# Swapping side chains on a nanobody against a UPF0213 protein

The target was a small bacterial protein, the UPF0213 protein in the ldhD 5' region, or possibly one domain of it. Its binding site spanned a helical surface rich in aromatic residues and a neighbouring strand.

Target sequence: MEAPSENGFYFYVLWCADQTLYTGYTVNLKQRVARHNSGQGAKYTRVPKRRPVQLLYYESFENQHDAMSAEYFFKKQSRKEKLKYLKNNGVIVTTFSH

Starting nanobody: QVQLVESGGGLVQAGGSLRLSCAASGYTSSIYAMGWFRQAPGKEREGVAAMILSSGRTLYADSVKGRFTISRDKGKNTVYLQMDSLKPEDTATYYCAAFVKLGPGEGSVQWGQGTQVTVSS

Modelled complex:
Amino acid sequence: MEAPSENGFYFYVLWCADQTLYTGYTVNLKQRVARHNSGQGAKYTRVPKRRPVQLLYYESFENQHDAMSAEYFFKKQSRKEKLKYLKNNGVIVTTFSH
Amino acid sequence: QVQLVESGGGLVQAGGSLRLSCAASGYTSSIYAMGWFRQAPGKEREGVAAMILSSGRTLYADSVKGRFTISRDKGKNTVYLQMDSLKPEDTATYYCAAFVKLGPGEGSVQWGQGTQVTVSS
């Protein structure tokens, strides 16, 4: 999914290379994804096995408080609920067993 | 657009109970979750409880698990928060929230006006 270039209030979801989900908030989504991939992002994505990350999904909001409230709610859901929400928004991930 | 009407706040002694309600009206088909956040003076607003409307799945903050129960009326967009074993730490303004999808890549949170809950020791 292509990240918007403009500043905004974004709740977003990443697909990590270890097939985990990362949920975040940012005002500049394109820059934030690049920082995750450079290893200068969140502590979670600094672990090499979790990179590269892919932007799976985002929602824009009219203010920071609303975006962070949506992030808070999404973060507390189970993996199954998160994947169901993503599927309902047209985002499907394929998990692999090795 | 969505409107929320909250009720049920008040003053109660520690150990007591209150029941909050929140009724949603307007274009409610776009609501996918409803719940409560709370804010005490000088603190950030925090999530308390929420329900995913399609499944009925509930979520709770750790601080309220076992004491608070979120529920809904079948066929209505009205949710309830039963608050039992209340503690002074539960004192806050409680805001109903509706999580709304406006379209692809665009979300919104509709907030109620807030209802005060005061738990005296």

Residues are numbered sequentially along each chain, with no antibody numbering scheme. All structures and binding outcomes here were computed, not measured. Each mutant was built from the best design so far, the working design, and compared with it.

## E106R

The charge reversal E106R in CDR3 left the ranking about level, so it was not kept. Glu106 had only grazed the target's Glu59 and Ser60, and arginine merely brushed Ser60.

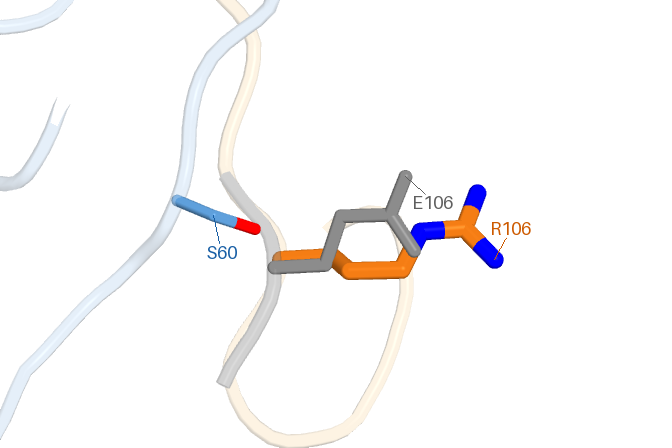
E106R beside the target's Ser60, with the old side chain gray, the new one orange and target residues blue. The close-ups each come from a single predicted structure, whose polar contacts are dashed; the description keeps to bonds found in a majority of the models.

## V109R

With V109R, the mutant was predicted to bind far worse. Val109 in CDR3 had rested against the target's Asp66. Arginine could in principle pair with that acid, but no reliable binding pose emerged, perhaps because the long side chain lacked room.

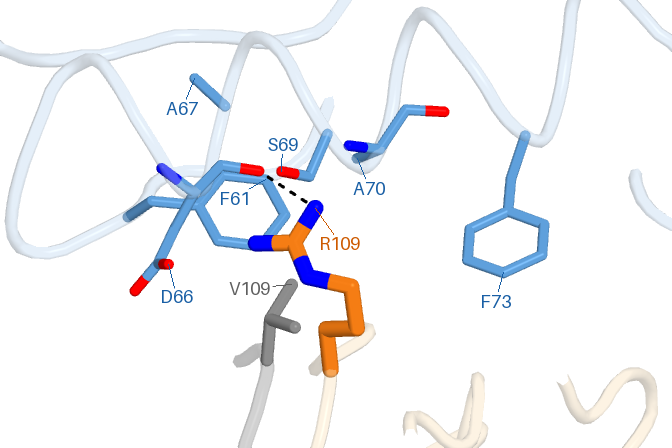
V109R with the target's Phe61, Asp66, Ser69 and Phe73.

## S55P, K101S and E106R

The combination S55P, K101S and E106R ranked far lower and had no convincing pose. In CDR3, Lys101 had hydrogen-bonded to the target's Tyr57 and Asn89 and formed a salt bridge with Glu59, links that short, neutral serine could hardly replace. Ser55 had no consistent contact, though proline might have distorted CDR2. E106R alone had been harmless, leaving the other two as likelier causes.

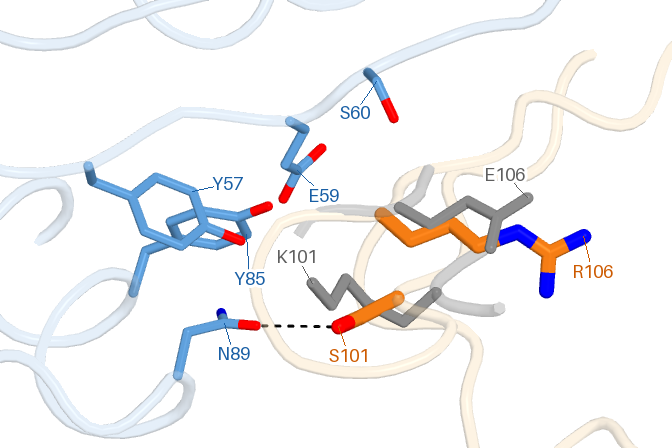
K101S and E106R near the target's Tyr57, Glu59, Ser60 and Asn89.

## F99S, G105W and S108I

Predicted binding was far worse for F99S, G105W and S108I together, and the complex could not be placed confidently. Phe99 had covered the target's Ser69, Ala70 and Phe73, Gly105 had bonded to Ser60 through its backbone, and Ser108 had skimmed Phe61. Losing the aromatic ring was a plausible cause, though this mutant could not separate the three CDR3 swaps.

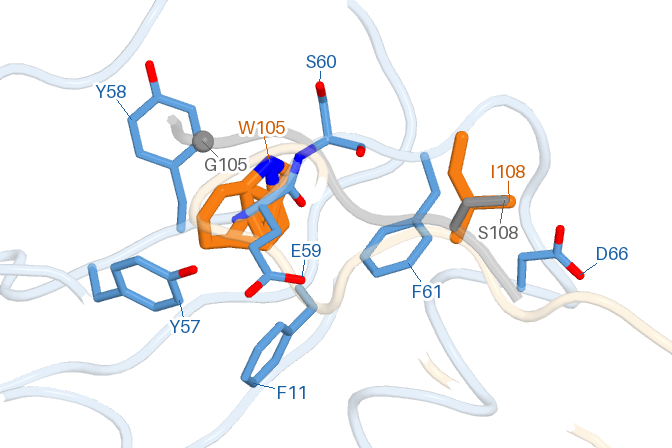
G105W and S108I laid onto the earlier pose, near the target's Tyr58, Ser60 and Phe61.

## Y32W, G105A and E106R

The mutant carrying Y32W, G105A and E106R ranked higher and became the working design. In CDR1, Tyr32 had touched only the target's Tyr85, whereas the larger tryptophan also reached Phe74. Ala105 kept the backbone bonds to Ser60 and added packing against Tyr58, while Arg106 stayed peripheral.

Elsewhere, the nanobody's Phe37 traded the target's Tyr72 for Phe73, and its Ala33 lost touch with Phe73. The added nonpolar packing probably helped, but no single swap could take the credit.

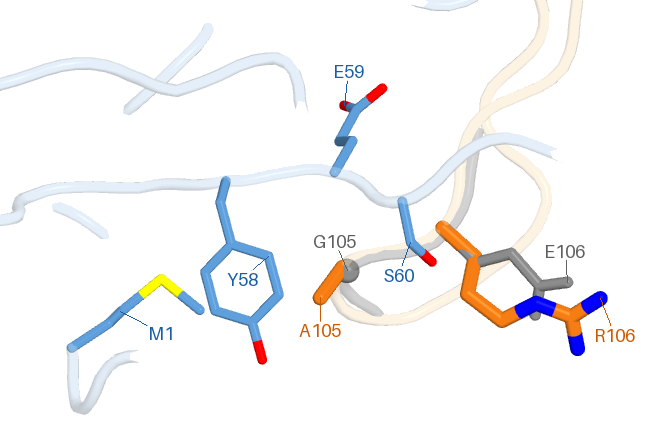
G105A and E106R alongside the target's Tyr58, Glu59 and Ser60.

## G107K

G107K was predicted to bind far worse, with no dependable pose. The backbone of Gly107 had hydrogen-bonded to that of the target's Ser60. Glycine permits close approaches and unusual backbone angles, and adding a side chain may have prevented this pairing.

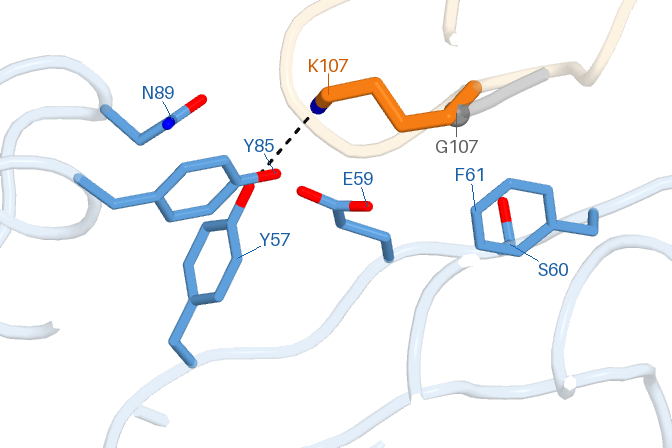
G107K among the target's Tyr57, Glu59, Ser60 and Phe61.

## L53S

L53S in CDR2 was predicted to bind better and was carried forward. Neither leucine nor serine made lasting contact with the target, so the contacts did not explain the gain.

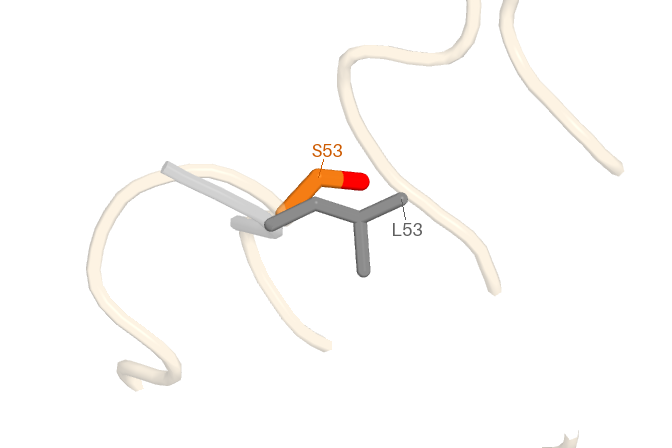
L53S, with no target residue close enough to be drawn.

## R57S

The swap R57S ranked higher and joined the working design. Arg57 in CDR2 had lain against the target's Glu81 and formed a salt bridge with it, and serine offered a hydrogen bond instead. Exposed salt bridges often contribute little, and the short side chain may have met the same acid with less crowding or loss of flexibility.

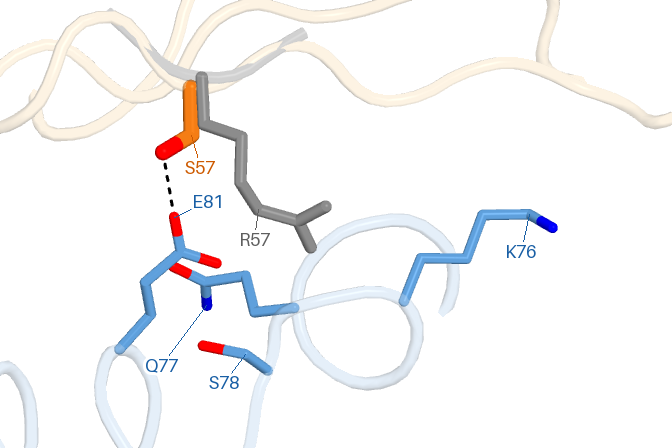
R57S near the target's Lys76, Gln77 and Glu81.

## W32F

W32F sent the mutant far lower in the ranking. Phenylalanine kept the contact with the target's Tyr85 but, like the original tyrosine, missed Phe74. The nanobody's Lys101 regained its bonds to Tyr57 and Glu59, which had lapsed in the working design, without making up the loss. Tryptophan's double ring appeared valuable for spanning both aromatic residues.

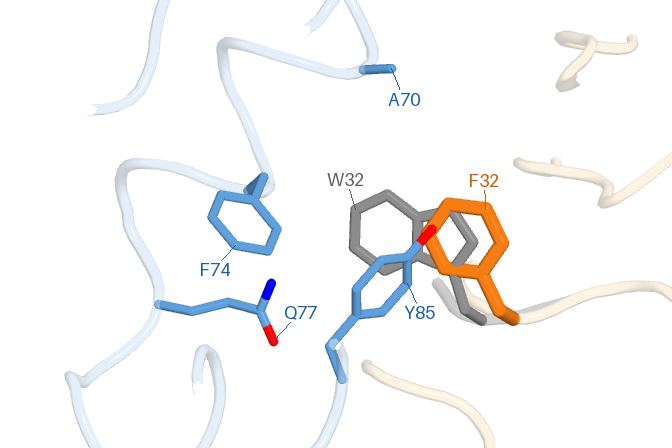
W32F facing the target's Phe74 and Tyr85.

## S55T

Predicted binding hardly moved with S55T, and serine stayed. By now Ser55 lightly touched the target's Glu81, and threonine also grazed Lys84. An extra methyl group at this rim seemed to matter little.

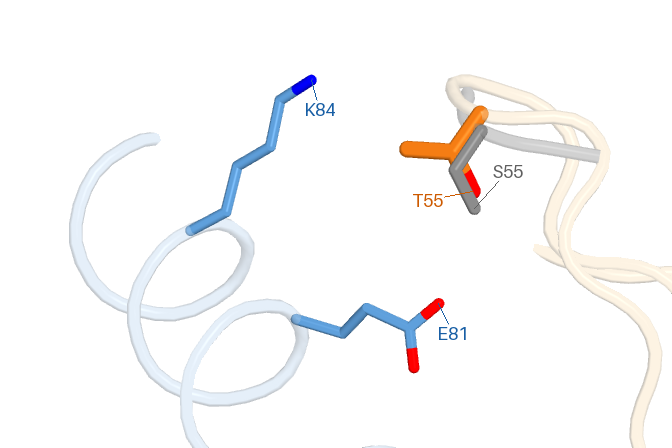
S55T next to the target's Glu81 and Lys84.

## A50F, L59I and F99L

Together, A50F, L59I and F99L ranked lower. In CDR2, Phe50 added the target's Tyr72 to alanine's contact with Phe73, while Ile59 held Lys76 and Gln77 but lost leucine's contact with Phe73. Leu99 retained Ala70 and Phe73 but gave up Ser69.

The nanobody's Val109 also lost a contact it had acquired with Phe61, although Lys101 recovered its bonds to Tyr57 and Glu59. The lost packing may have outweighed the gains.

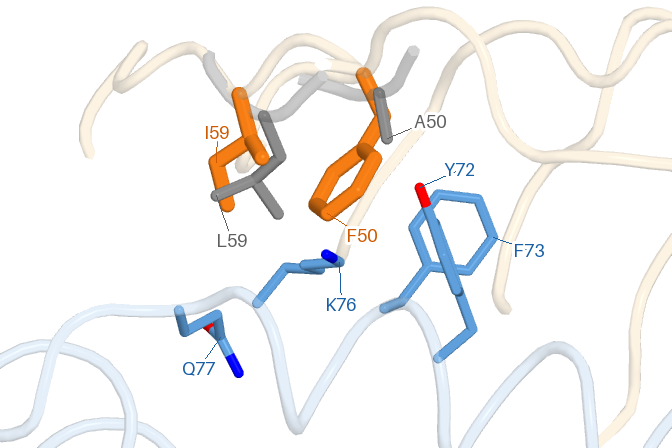
L59I and A50F around the target's Tyr72, Phe73, Lys76 and Gln77.

## A105W

A105W ranked about the same, so alanine remained. Tryptophan preserved the contact with the target's Tyr58 and the backbone bonds to Ser60, and reached Met1 and Tyr57 too. Lys101 again bonded to Tyr57 and Glu59. The position evidently had room for bulk without rewarding it, which made G105W an unlikely cause of the earlier lost pose.

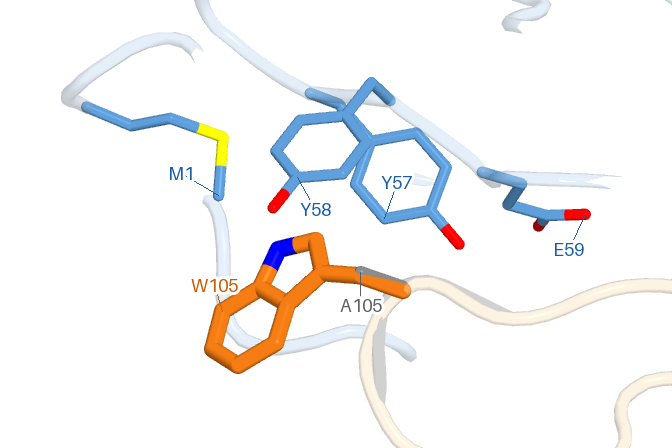
A105W with the target's Met1, Tyr57, Tyr58 and Glu59.

## A50V, K101I and G107L

A50V, K101I and G107L gave a mutant predicted to bind far worse, with an uncertain pose. Ala50 had touched the target's Phe73, and Lys101 had leaned on Glu59 while hydrogen-bonding to Asn89, a bond isoleucine's side chain cannot make. Leucine also displaced the glycine paired with Ser60. Given G107K, that swap alone might have sufficed.

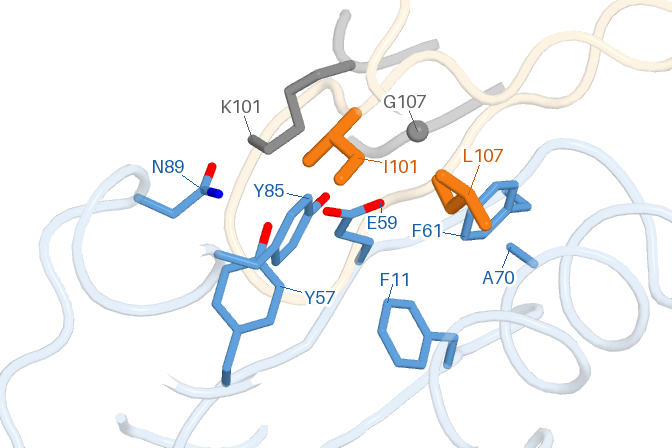
G107L and K101I laid onto the earlier pose, near the target's Glu59, Phe61 and Asn89.

## S108E

S108E made no real difference to the ranking and was set aside. Ser108 had only skimmed the target's Phe61. Glutamate put a negative charge near the target's Glu62, but solvent may have screened the repulsion.

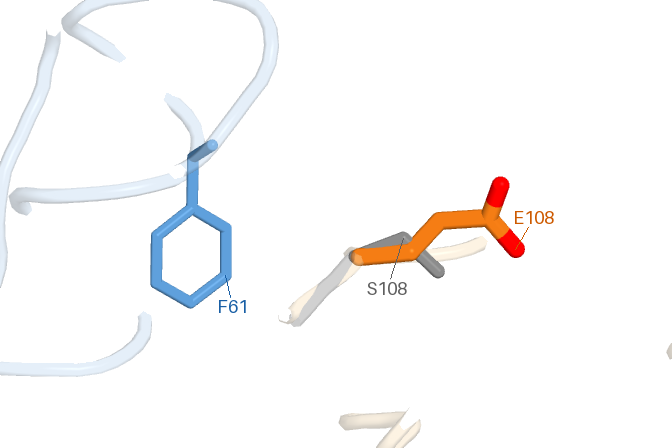
S108E beside the target's Phe61.

## F99L

On its own, F99L was predicted to bind far worse. Leucine kept only Phe73 from the target patch that phenylalanine had covered, losing Ser69 and Ala70. Val109 again let go of Phe61, and the return of Lys101's bonds to Tyr57 and Glu59 did not compensate.

A broad, flat ring seemed to fit this helix face best. The drop was milder when A50F and L59I were also present, so those swaps may have cushioned it.

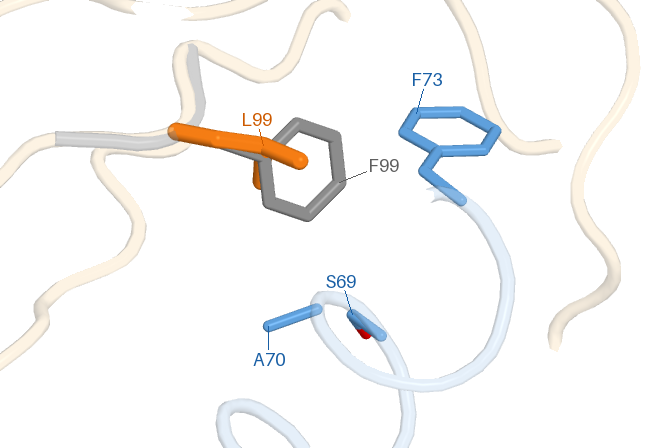
F99L against the target's Ser69, Ala70 and Phe73.

## S54R, A105P and G107P

The mutant with S54R, A105P and G107P ranked far lower and lacked a trustworthy pose. Ser54 had just brushed the target's Lys84, so arginine risked repulsion. Ala105 and Gly107 had both paired with the backbone of Ser60. Proline lacks an amide hydrogen and restricts the chain, so it could have disrupted that pairing, though the swaps were not tested separately.

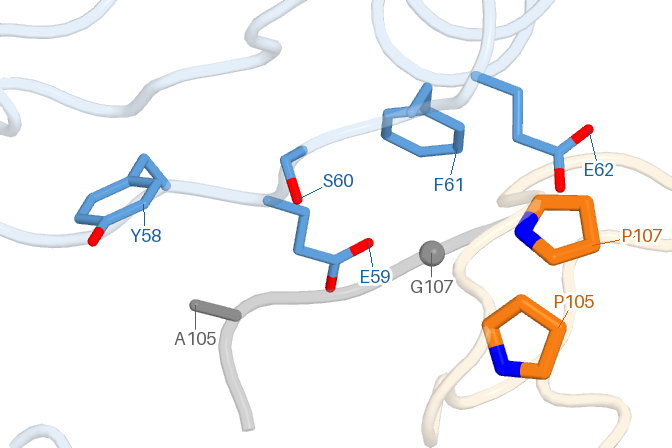
A105P and G107P laid onto the earlier pose, along the target's Tyr58, Glu59, Ser60 and Phe61.

## What the target wanted from a binder

The best design carried Y32W, L53S, R57S, G105A and E106R. It was predicted to bind far better than the starting nanobody, with a confidently modelled interface.

Final nanobody: QVQLVESGGGLVQAGGSLRLSCAASGYTSSIWAMGWFRQAPGKEREGVAAMISSSGSTLYADSVKGRFTISRDKGKNTVYLQMDSLKPEDTATYYCAAFVKLGPARGSVQWGQGTQVTVSS

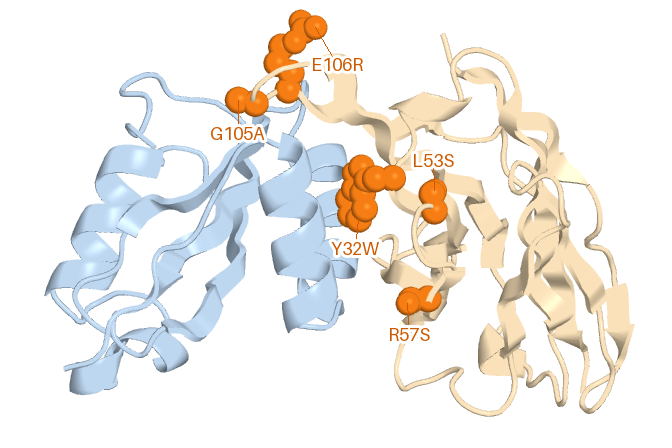
The final complex, with the target pale blue, the nanobody pale orange and side chains that differ from the start as orange spheres.

On the target's helices, the predictions favored large aromatics: the nanobody's Trp32 across Phe74 and Tyr85, and its Phe99 over Ser69, Ala70 and Phe73. The nanobody's Phe37, Ala50 and Leu59 also surrounded Phe73, while its Arg45 and Trp111 met His65, although framework positions 37, 45 and 111 were never varied.

Along the target's strand, they favored CDR3 backbone bonds to Ser60, with glycine at 107 and alanine sufficient at 105. Compact Val109 fitted against the target's Phe61 and Asp66. Lys101 supplied a hydrogen bond to Asn89, though it was only ever replaced in combination. In CDR2, small polar serine was preferred at 53 and at 57, where it met the target's Glu81.

The swaps tried singly at 55, 106 and 108 mattered little. The predictions argued against smaller side chains at 32 or 99, arginine at 109, replacing Gly107 and, less certainly, proline in the stretch that paired with the target's Ser60.